# Fitting a minibinder to a Brevibacillus protein

The binder covers a patch of strands and loops, largely nonpolar but with polar side chains and accessible backbone groups. The patch belongs to the target, an RNA polymerase alpha subunit C-terminal domain-containing protein from Brevibacillus, and the 63-residue minibinder meets it with its first helix and first strand. None of these binders has been made or tested; all structures and binding effects are computed.

Target sequence: MKKALVYIMGVNEASEAWELSNDTIRELCKSGKIVAAPIDDTWAILREQSEATLQLIEDIRKKESLYHVAADSPDEPIINLLKDIVLPLDQPIETIFEYDTGRLSTRAINALRRVGIRTVRHLVESTFNRLWPIRNLGNRALMHTFHALKQAATIPSP

Starting binder: SNRREIVLEFNIIGMTDEKDEPIRTFIRRLAEVYRGKGKKVTVDKELSDDGYVELAVITIEDQ

Predicted structure:
């Protein structure tokens, strides 16, 4: 059992590892573009994929990633790049990381709060050019922040 | 040597081709990934001690 978990991950873990939405991961599984098997209501995904598959994942990530969309329009407020998405604007930035409390989330929260970005509203009113030079944030933590922001987008419940 | 072992477990009682096919496809494609990385991949089938569960034992070895 322990040995199988070293080689296999679930949808949430793959989403974090490859910086793709859960829906994109599920579509890659369904289409057979990644090596995965259906297990009950979800997917068992092979952690190691071919180089060609990893390149496909990276290509999709670059096209669908909010990080790369923001980088391509670096003076545009992020909220203008988030079409048809509802965010908890008045909540603390910690809120977008509630599904992933690992080291990248902690680093991102600390770096953003240090420069006065404390709410989701502060974050999405920023631009890529305002965020990318933040000290101690780094590219990995910034990419993680954009991923978390996109995953936090939900249809609001009344 | 770097030998890795992945055990996939099937219940052979009541198994249909529809339930088996995704697992067999996964094993084949997993083997292709590691063989493409230059590994030796062997797939064996074993029965559990009570005979009710078929185990696919996948061995991945450096060459």
């Amino acid at each position: 059992m322990k040995k199988a978990l070293v080689y296999i991950m679930g949808v949430n873990e793959a989403s974090e590892a490859w910086e793709l939405s859960n829906d994109t991961i599920r579509e890659l599984c369904k289409s057979g573009k990644i090596v995965a098997a259906p297990i009950d209501d979800t997917w068992a995904i092979l952690r190691e994929q071919s180089e060609a598959t990893l390149q496909l994942i990276e290509d999709i990530r670059k096209k669908e990633s909010l990080y790369h969309v923001a980088a391509d329009s670096p003076d545009e407020p992020i909220i203008n790049l988030l079409k048809d998405i509802v965010l908890p604007l008045d909540q603390p930035i910690e809120t977008i990381f509630e599904y992933d409390t690992g080291r990248l989330s902690t680093r991102a929260i600390n770096a953003l709060r240090r420069v006065g970005i404390r709410t989701v509203r502060h974050l999405v009113e920023s631009t890529f050019n305002r965020l990318w030079p933040i000290r101690n944030l780094g590219n990995r933590a910034l990419m993680h922040t954009f991923h978390a922001l996109k995953q936090a987008a939900t249809i609001p419940s009344p | 040597s770097n030998r890795r072992e992945i055990v996939l477990e099937f219940n052979i009682i009541g198994m249909t081709d529809e339930k088996d096919e995704p697992i067999r496809t996964f094993i084949r494609r997993l083997a292709e990934v590691y063989r493409g990385k230059g590994k030796k991949v062997t797939v064996d089938k074993e029965l559990s001690d009570d005979g009710y569960v078929e185990l696919a034992v996948i061995t991945i070895e450096d060459q």

Every edit is made to the binder. Each design is compared with the baseline, the best design so far, which at first is the starting binder.

## Design 1

Would phenylalanine 26 to methionine, with leucine 30 to arginine, leave the binder binding any differently from the baseline?

Result: Yes, far more weakly, the prediction says. In the baseline helix, Phe26 lies against target Ile8, Val35, Ala36 and Ala37, and Leu30 against target Leu46. The variant cannot be placed reliably. Losing a ring and adding a charge may both suit this nonpolar surface poorly.

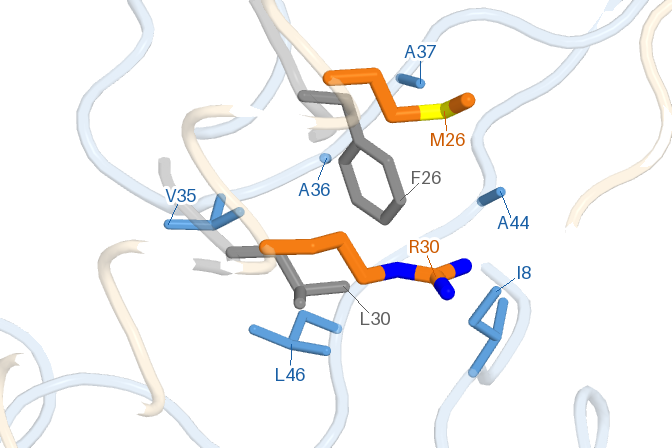
Phenylalanine 26 to methionine and leucine 30 to arginine, overlaid on the baseline pose near target Val35 and Leu46, with old side chains gray, new ones orange and target residues blue. Only one of the repeated predictions is pictured each time, with dashes for its possible hydrogen bonds; some don't hold up in repeat predictions, and the text doesn't count them.

## Design 2

Does binding get worse or better with arginine 29 to methionine and lysine 37 to glutamine?

Result: Much worse, as modelled. Binder Arg29 hydrogen-bonds to the target backbone at Gly32 and Ile34, and Lys37, further along the helix, does so at target Gln49. No dependable pose emerges after the edits, which remove both positive charges.

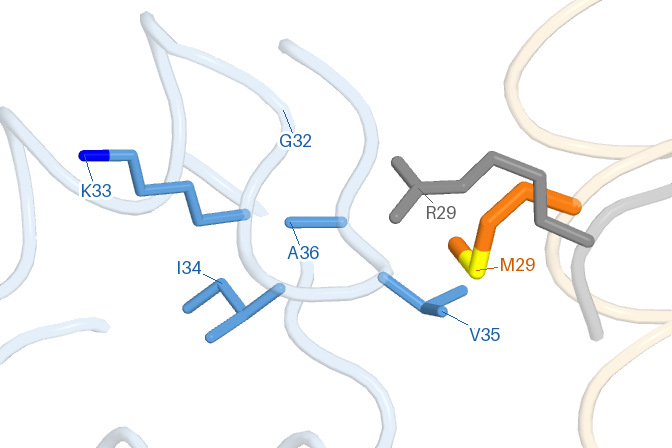
Arginine 29 to methionine, overlaid on the baseline pose near target Gly32 and Ile34.

## Design 3

Is isoleucine 6 to leucine, with isoleucine 23 to phenylalanine, better, worse or the same as the baseline?

Result: About the same in predicted binding. On the first strand, Leu6 keeps isoleucine's contact with target Tyr7 and adds target Ala4. In the helix, Ile23 only grazes target Ala37, and the larger Phe23 finds no lasting partner. Neither edit is kept.

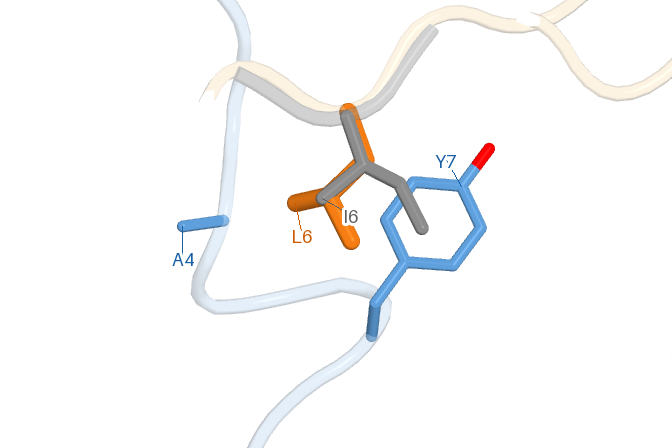
Isoleucine 6 to leucine, beside target Ala4 and Tyr7.

## Design 4

Which binds more strongly, the baseline or isoleucine 6 to leucine alone?

Result: Neither; their predictions look equivalent. Binder Leu6 again touches target Ala4 as well as Tyr7, so an added contact need not bring a gain. Either nonpolar side chain seems adequate, and Ile6 stays.

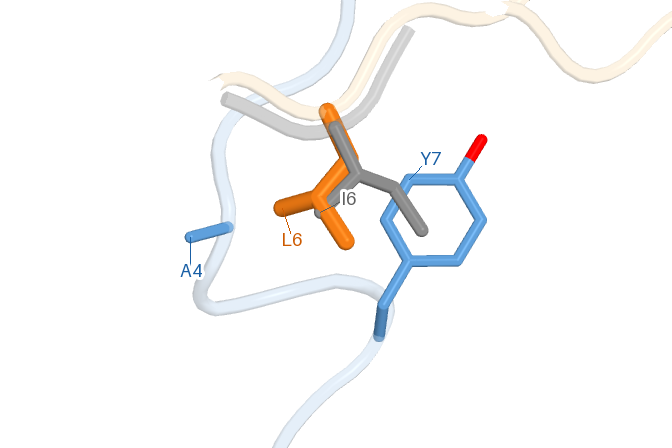
Isoleucine 6 to leucine, with target Ala4 and Tyr7.

## Design 5

How should glutamate 5 to isoleucine, with leucine 30 to tyrosine, rank against the baseline?

Result: Far below it in computed binding. Binder Glu5 only brushes target Tyr7, while binder Leu30 rests on target Leu46. The variant's placement is uncertain. Tyrosine may be too bulky for position 30, though the strand edit could also contribute.

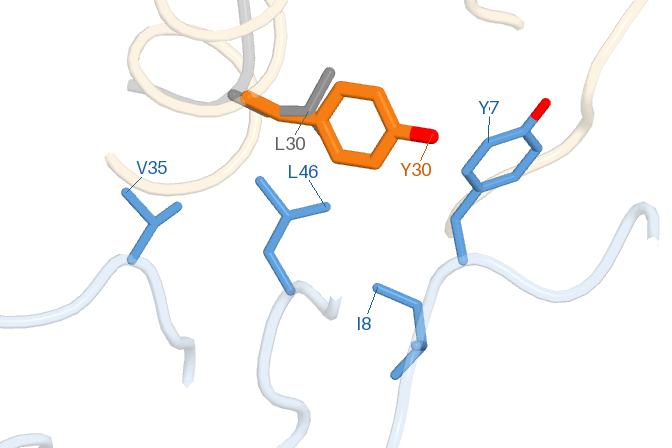
Leucine 30 to tyrosine, near target Val35 and Leu46.

## Design 6

Is tyrosine 34 to asparagine, with lysine 37 to tyrosine, beneficial, detrimental or neutral?

Result: Strongly detrimental, by prediction. Binder Tyr34 lies against target Leu46 and Glu48 and hydrogen-bonds to the latter, while binder Lys37 bonds to the target backbone. No convincing complex forms in the model. Asparagine may fall short of tyrosine's reach, and Tyr37 lacks lysine's flexibility and charge.

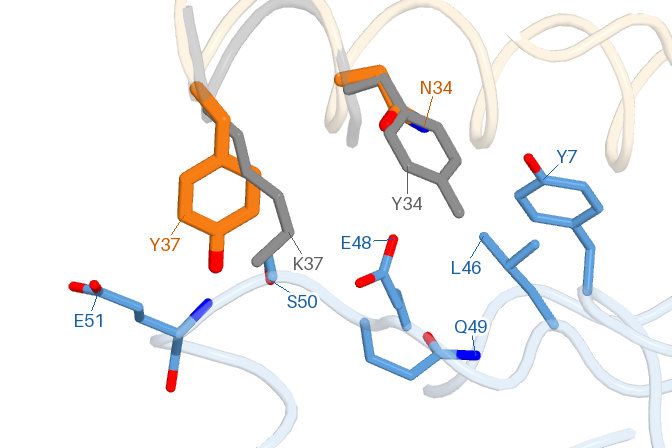
Tyrosine 34 to asparagine and lysine 37 to tyrosine, overlaid on the baseline pose near target Glu48 and Gln49.

## Design 7

Would leucine 30 to isoleucine, with tyrosine 34 to arginine, change how strongly the binder binds?

Result: Yes, it is expected to bind far more weakly. Both original residues touch target Leu46, and the variant has no trustworthy pose. One edit reshapes a nonpolar side chain and the other trades a ring for a charge; this design cannot separate their effects.

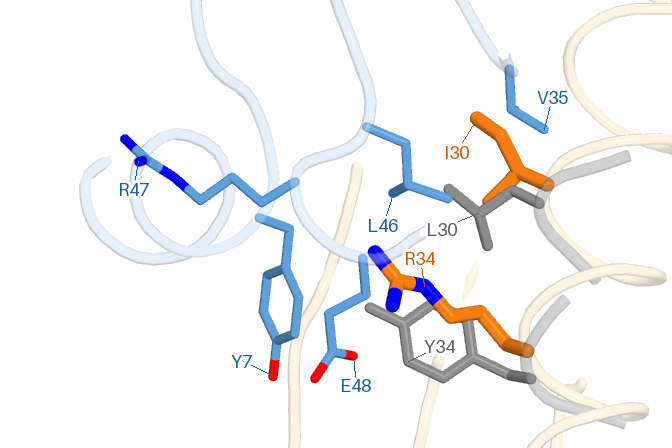
Leucine 30 to isoleucine and tyrosine 34 to arginine, overlaid on the baseline pose near target Leu46 and Glu48.

## Design 8

Does binding get worse or better with arginine 4 to leucine and arginine 29 to leucine?

Result: Much worse, by computation. Binder Arg4 leans on target Tyr7, and binder Arg29 on target Val35. Leucine could offer nonpolar contact, but cannot replace Arg29's hydrogen bonds, which may be why the variant finds no clear position.

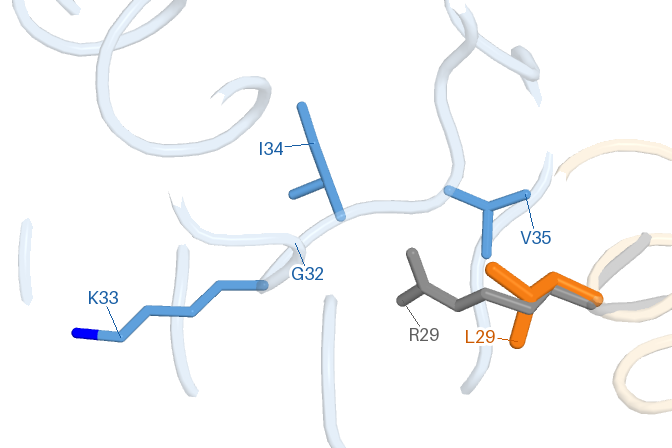
Arginine 29 to leucine, overlaid on the baseline pose near target Gly32, Ile34 and Val35.

## Design 9

Is arginine 29 to methionine alone better, worse or the same as the baseline?

Result: Far worse in predicted binding. This edit is enough to leave the pose unresolved. Methionine is long and flexible, but lacks arginine's charged, hydrogen-donating tip, suggesting that the bonds to the backbone of target Gly32 and Ile34 anchor the helix.

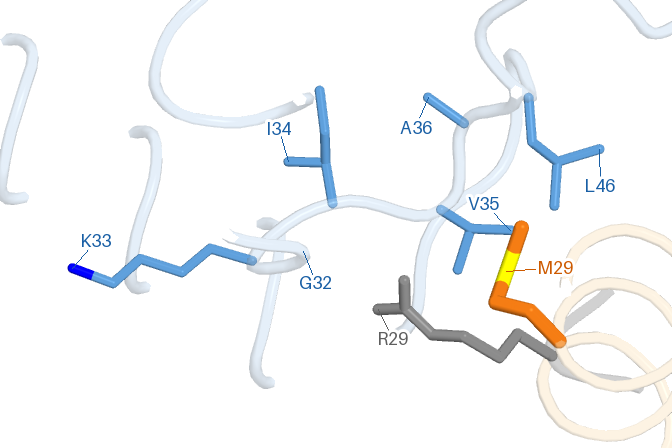
Arginine 29 to methionine, overlaid on the baseline pose beside target Gly32, Ile34 and Val35.

## Design 10

Which binds more strongly, the baseline or leucine 30 to isoleucine alone?

Result: The variant, by a large predicted margin, and it becomes the baseline. Ile30 touches target Leu46 just as leucine does, and binder Phe26 now also reaches target Ala44. Branching closer to the backbone may let the neighbouring ring settle more snugly. This points to Arg34 as the likely problem in design 7.

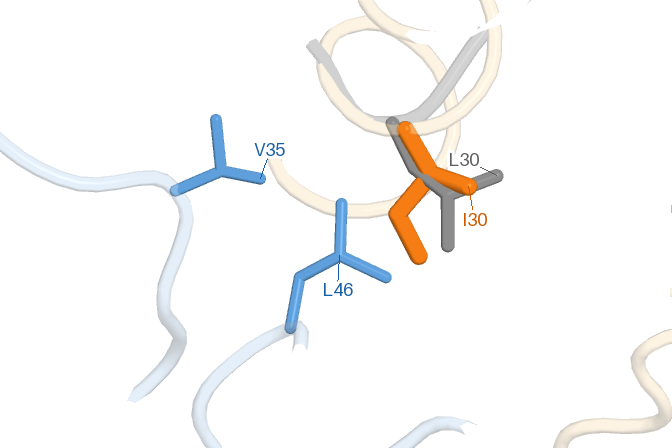
Leucine 30 to isoleucine, beside target Val35 and Leu46.

## Design 11

How should valine 33 to asparagine rank against the baseline?

Result: Far below it in modelled binding. In the helix, Val33 sits against target Leu46 and Gln49. Asn33 keeps the former, loses the latter and hydrogen-bonds to the target backbone at Glu48 and Ser50. Those bonds may not repay the cost of taking a polar amide out of water.

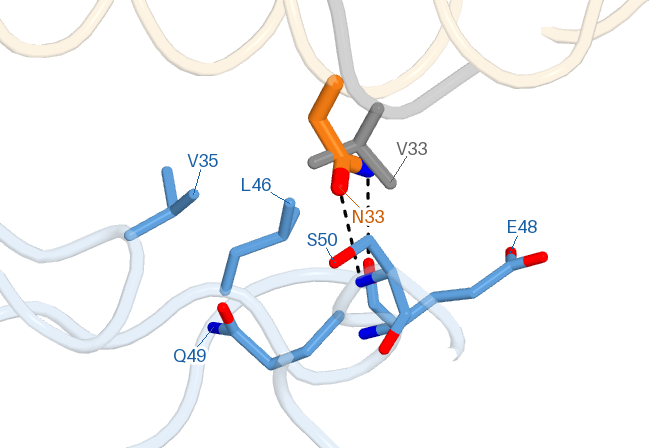
Valine 33 to asparagine, among target Leu46, Glu48, Gln49 and Ser50.

## Design 12

Is glutamate 5 to aspartate, with arginine 29 to glutamate, beneficial, detrimental or neutral?

Result: Strongly detrimental, as computed. Asp5 loses a faint touch on target Tyr7. Glu29 still meets target Val35 but loses arginine's backbone bonds, probably because a carboxylate cannot donate them. Elsewhere, binder Arg4 loses target Tyr7 and a salt bridge to target Glu48, and binder Lys37 releases target Gln49.

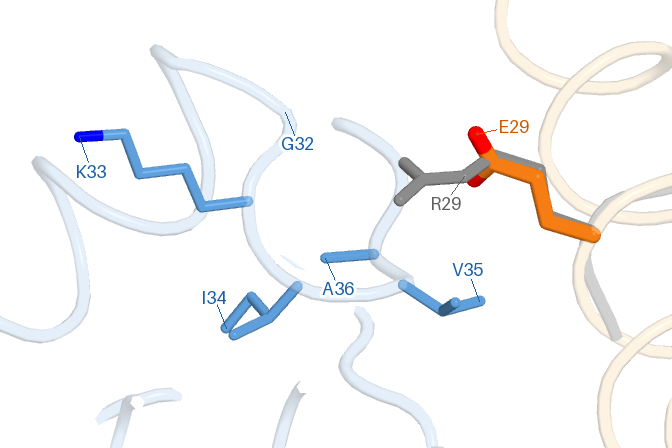
Arginine 29 to glutamate, near target Gly32, Ile34 and Val35.

## Design 13

Would arginine 4 to phenylalanine, with valine 33 to arginine, make any difference to binding?

Result: Yes, predicted binding is far weaker. The variant has no settled place on the target. Phe4 cannot form Arg4's salt bridge with target Glu48, and Arg33 puts a long, charged chain where valine fits against target Leu46. Either could be responsible.

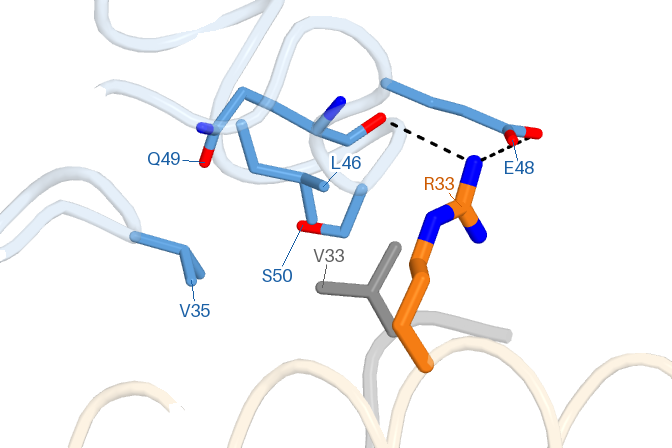
Valine 33 to arginine, near target Leu46 and Gln49.

## Design 14

Does binding get worse or better with glutamate 21 to arginine and isoleucine 60 to leucine?

Result: Better, by prediction, and both edits enter the baseline. Helix position 21 makes no lasting target contact before or after. On the third strand, Leu60 newly grazes target Tyr7, while binder Arg4 loses its salt bridge. These contacts do not explain the gain.

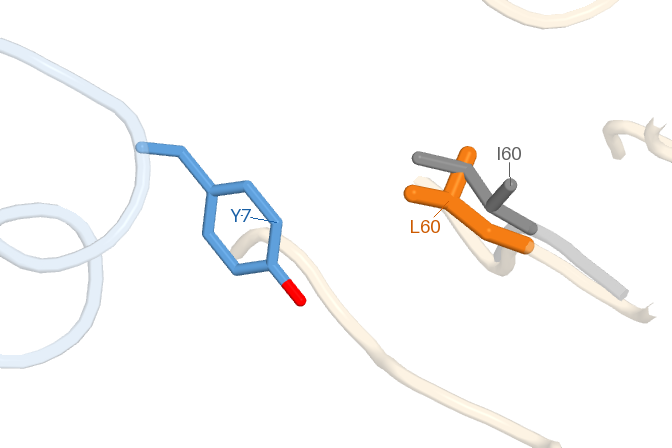
Isoleucine 60 to leucine, beside target Tyr7.

## Design 15

Is tyrosine 34 to arginine alone better, worse or the same as the baseline?

Result: Far worse in computed binding. Arginine might seem a natural partner for target Glu48, yet no reliable pose results. Tyrosine's combination of a ring against target Leu46 and Glu48 and a hydrogen bond to that glutamate appears to matter more than opposite charge.

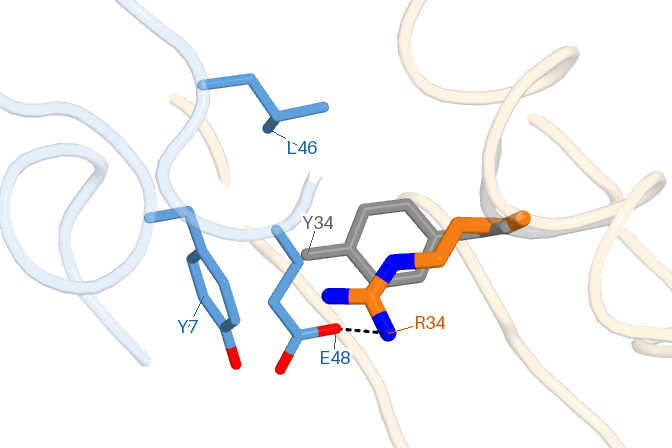
Tyrosine 34 to arginine, near target Leu46 and Glu48.

## Design 16

Which binds more strongly, the baseline or phenylalanine 26 to leucine with arginine 29 to leucine?

Result: The baseline, by a wide modelled margin. The variant cannot be positioned with confidence. Leu26 offers less surface than phenylalanine to the patch around target Val35, and Leu29 cannot reproduce arginine's backbone bonds. Both losses plausibly contribute.

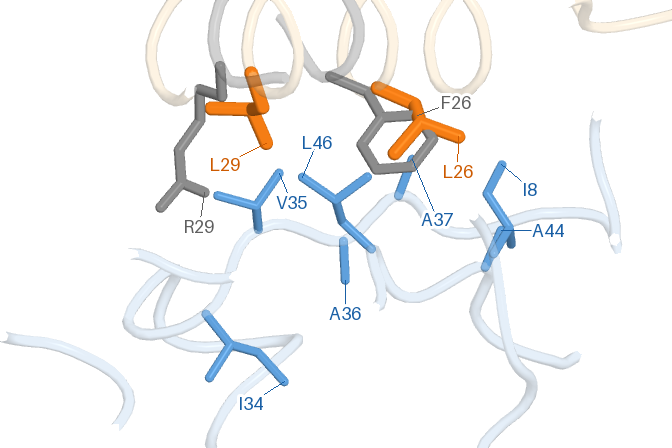
Phenylalanine 26 to leucine and arginine 29 to leucine, overlaid on the baseline pose near target Ile8, Ile34 and Val35.

## Design 17

How should glutamate 54 to lysine, with leucine 60 to tyrosine, rank against the baseline?

Result: Above it in predicted binding, and both third-strand edits are kept. Tyr60 rests against target Tyr7, which leucine only skims; position 54 has no steady target contact either way. Binder Phe10 gains target Ile39, and binder Lys37 gains contact and a salt bridge with target Glu48, though binder Tyr34 leaves target Leu46. Aromatic packing may help, but the charge reversal at 54 could share the credit.

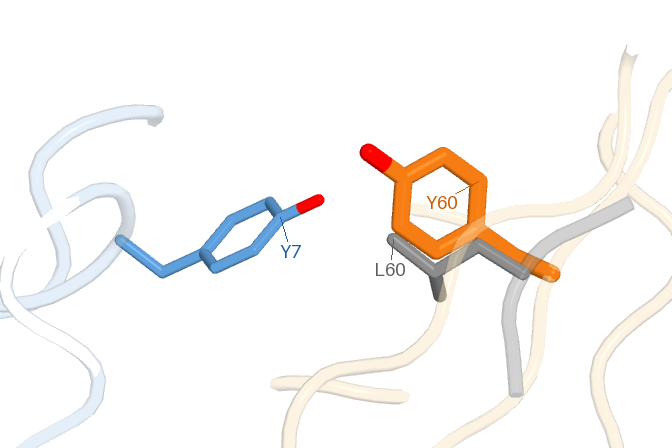
Leucine 60 to tyrosine, beside target Tyr7.

## Design 18

Is serine 48 to asparagine beneficial, detrimental or neutral?

Result: Essentially neutral, as modelled. Neither side chain in this binder loop holds on to the target. A hydrogen bond appears between binder Tyr60 and target Tyr7 without evident benefit, and the baseline keeps Ser48.

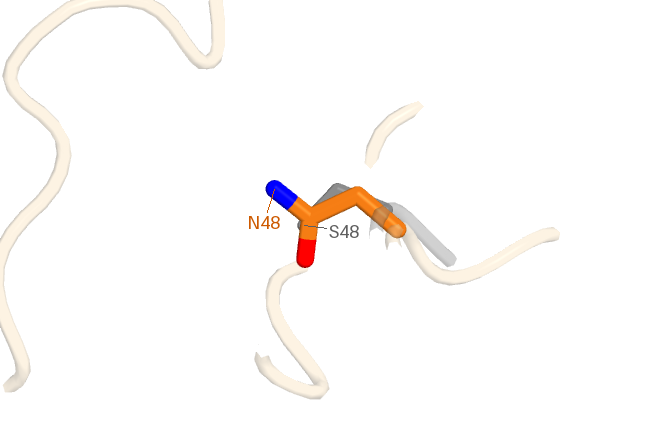
Serine 48 to asparagine, with no target residue close enough to draw.

## Design 19

Would phenylalanine 10 to aspartate, with phenylalanine 26 to isoleucine, alter binding?

Result: Yes, it is predicted to be far weaker. On the first strand, Phe10 covers target Met1 and Ile39, while binder Phe26 covers the patch around target Val35. The model finds no credible arrangement without them, perhaps because a short acid and a smaller branched chain poorly replace rings on nonpolar surfaces.

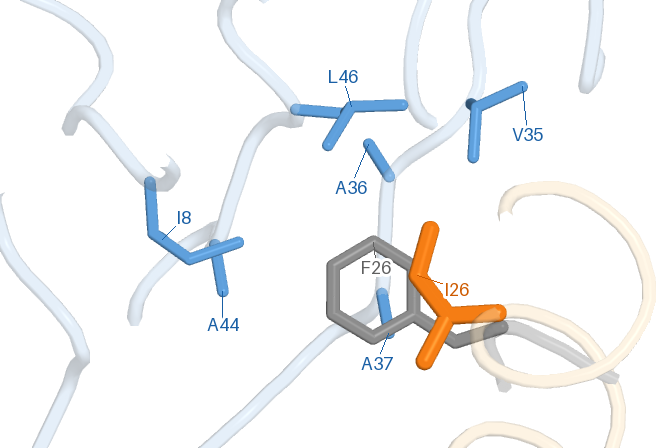
Phenylalanine 26 to isoleucine, overlaid on the baseline pose near target Ile8, Val35 and Ala44.

## What this target wants

Design 17 is the best overall, with a confidently modelled interface and far better predicted binding than the start. It differs from the start at Arg21, Ile30, Lys54 and Tyr60.

Final binder: SNRREIVLEFNIIGMTDEKDRPIRTFIRRIAEVYRGKGKKVTVDKELSDDGYVKLAVITYEDQ

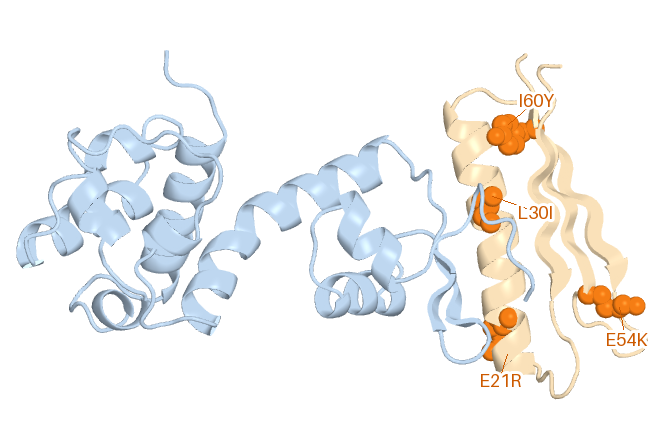
The final complex, with the target pale blue, the binder pale orange and side chains that differ from the start as orange spheres.

The predictions favor an interface carried by the binder's first helix. Single edits support Arg29 for hydrogen bonds to the backbone of target Gly32 and Ile34, compact nonpolar Ile30 and Val33 against target Leu46, and Tyr34 against target Glu48.

On the weaker evidence of paired edits, they favor binder Phe26 on the patch around target Val35, binder Lys37 beside target Glu48 and Gln49, and binder rings at 10 and 60 against target Ile39 and Tyr7, respectively. Binder position 6 accepts isoleucine or leucine.

The predictions argue against removing the binder's hydrogen-bond donor at 29, putting asparagine at 33 or placing arginine at 34. Less certainly, they also disfavor losing the ring at 26 and adding bulky or charged side chains at 30 or 33.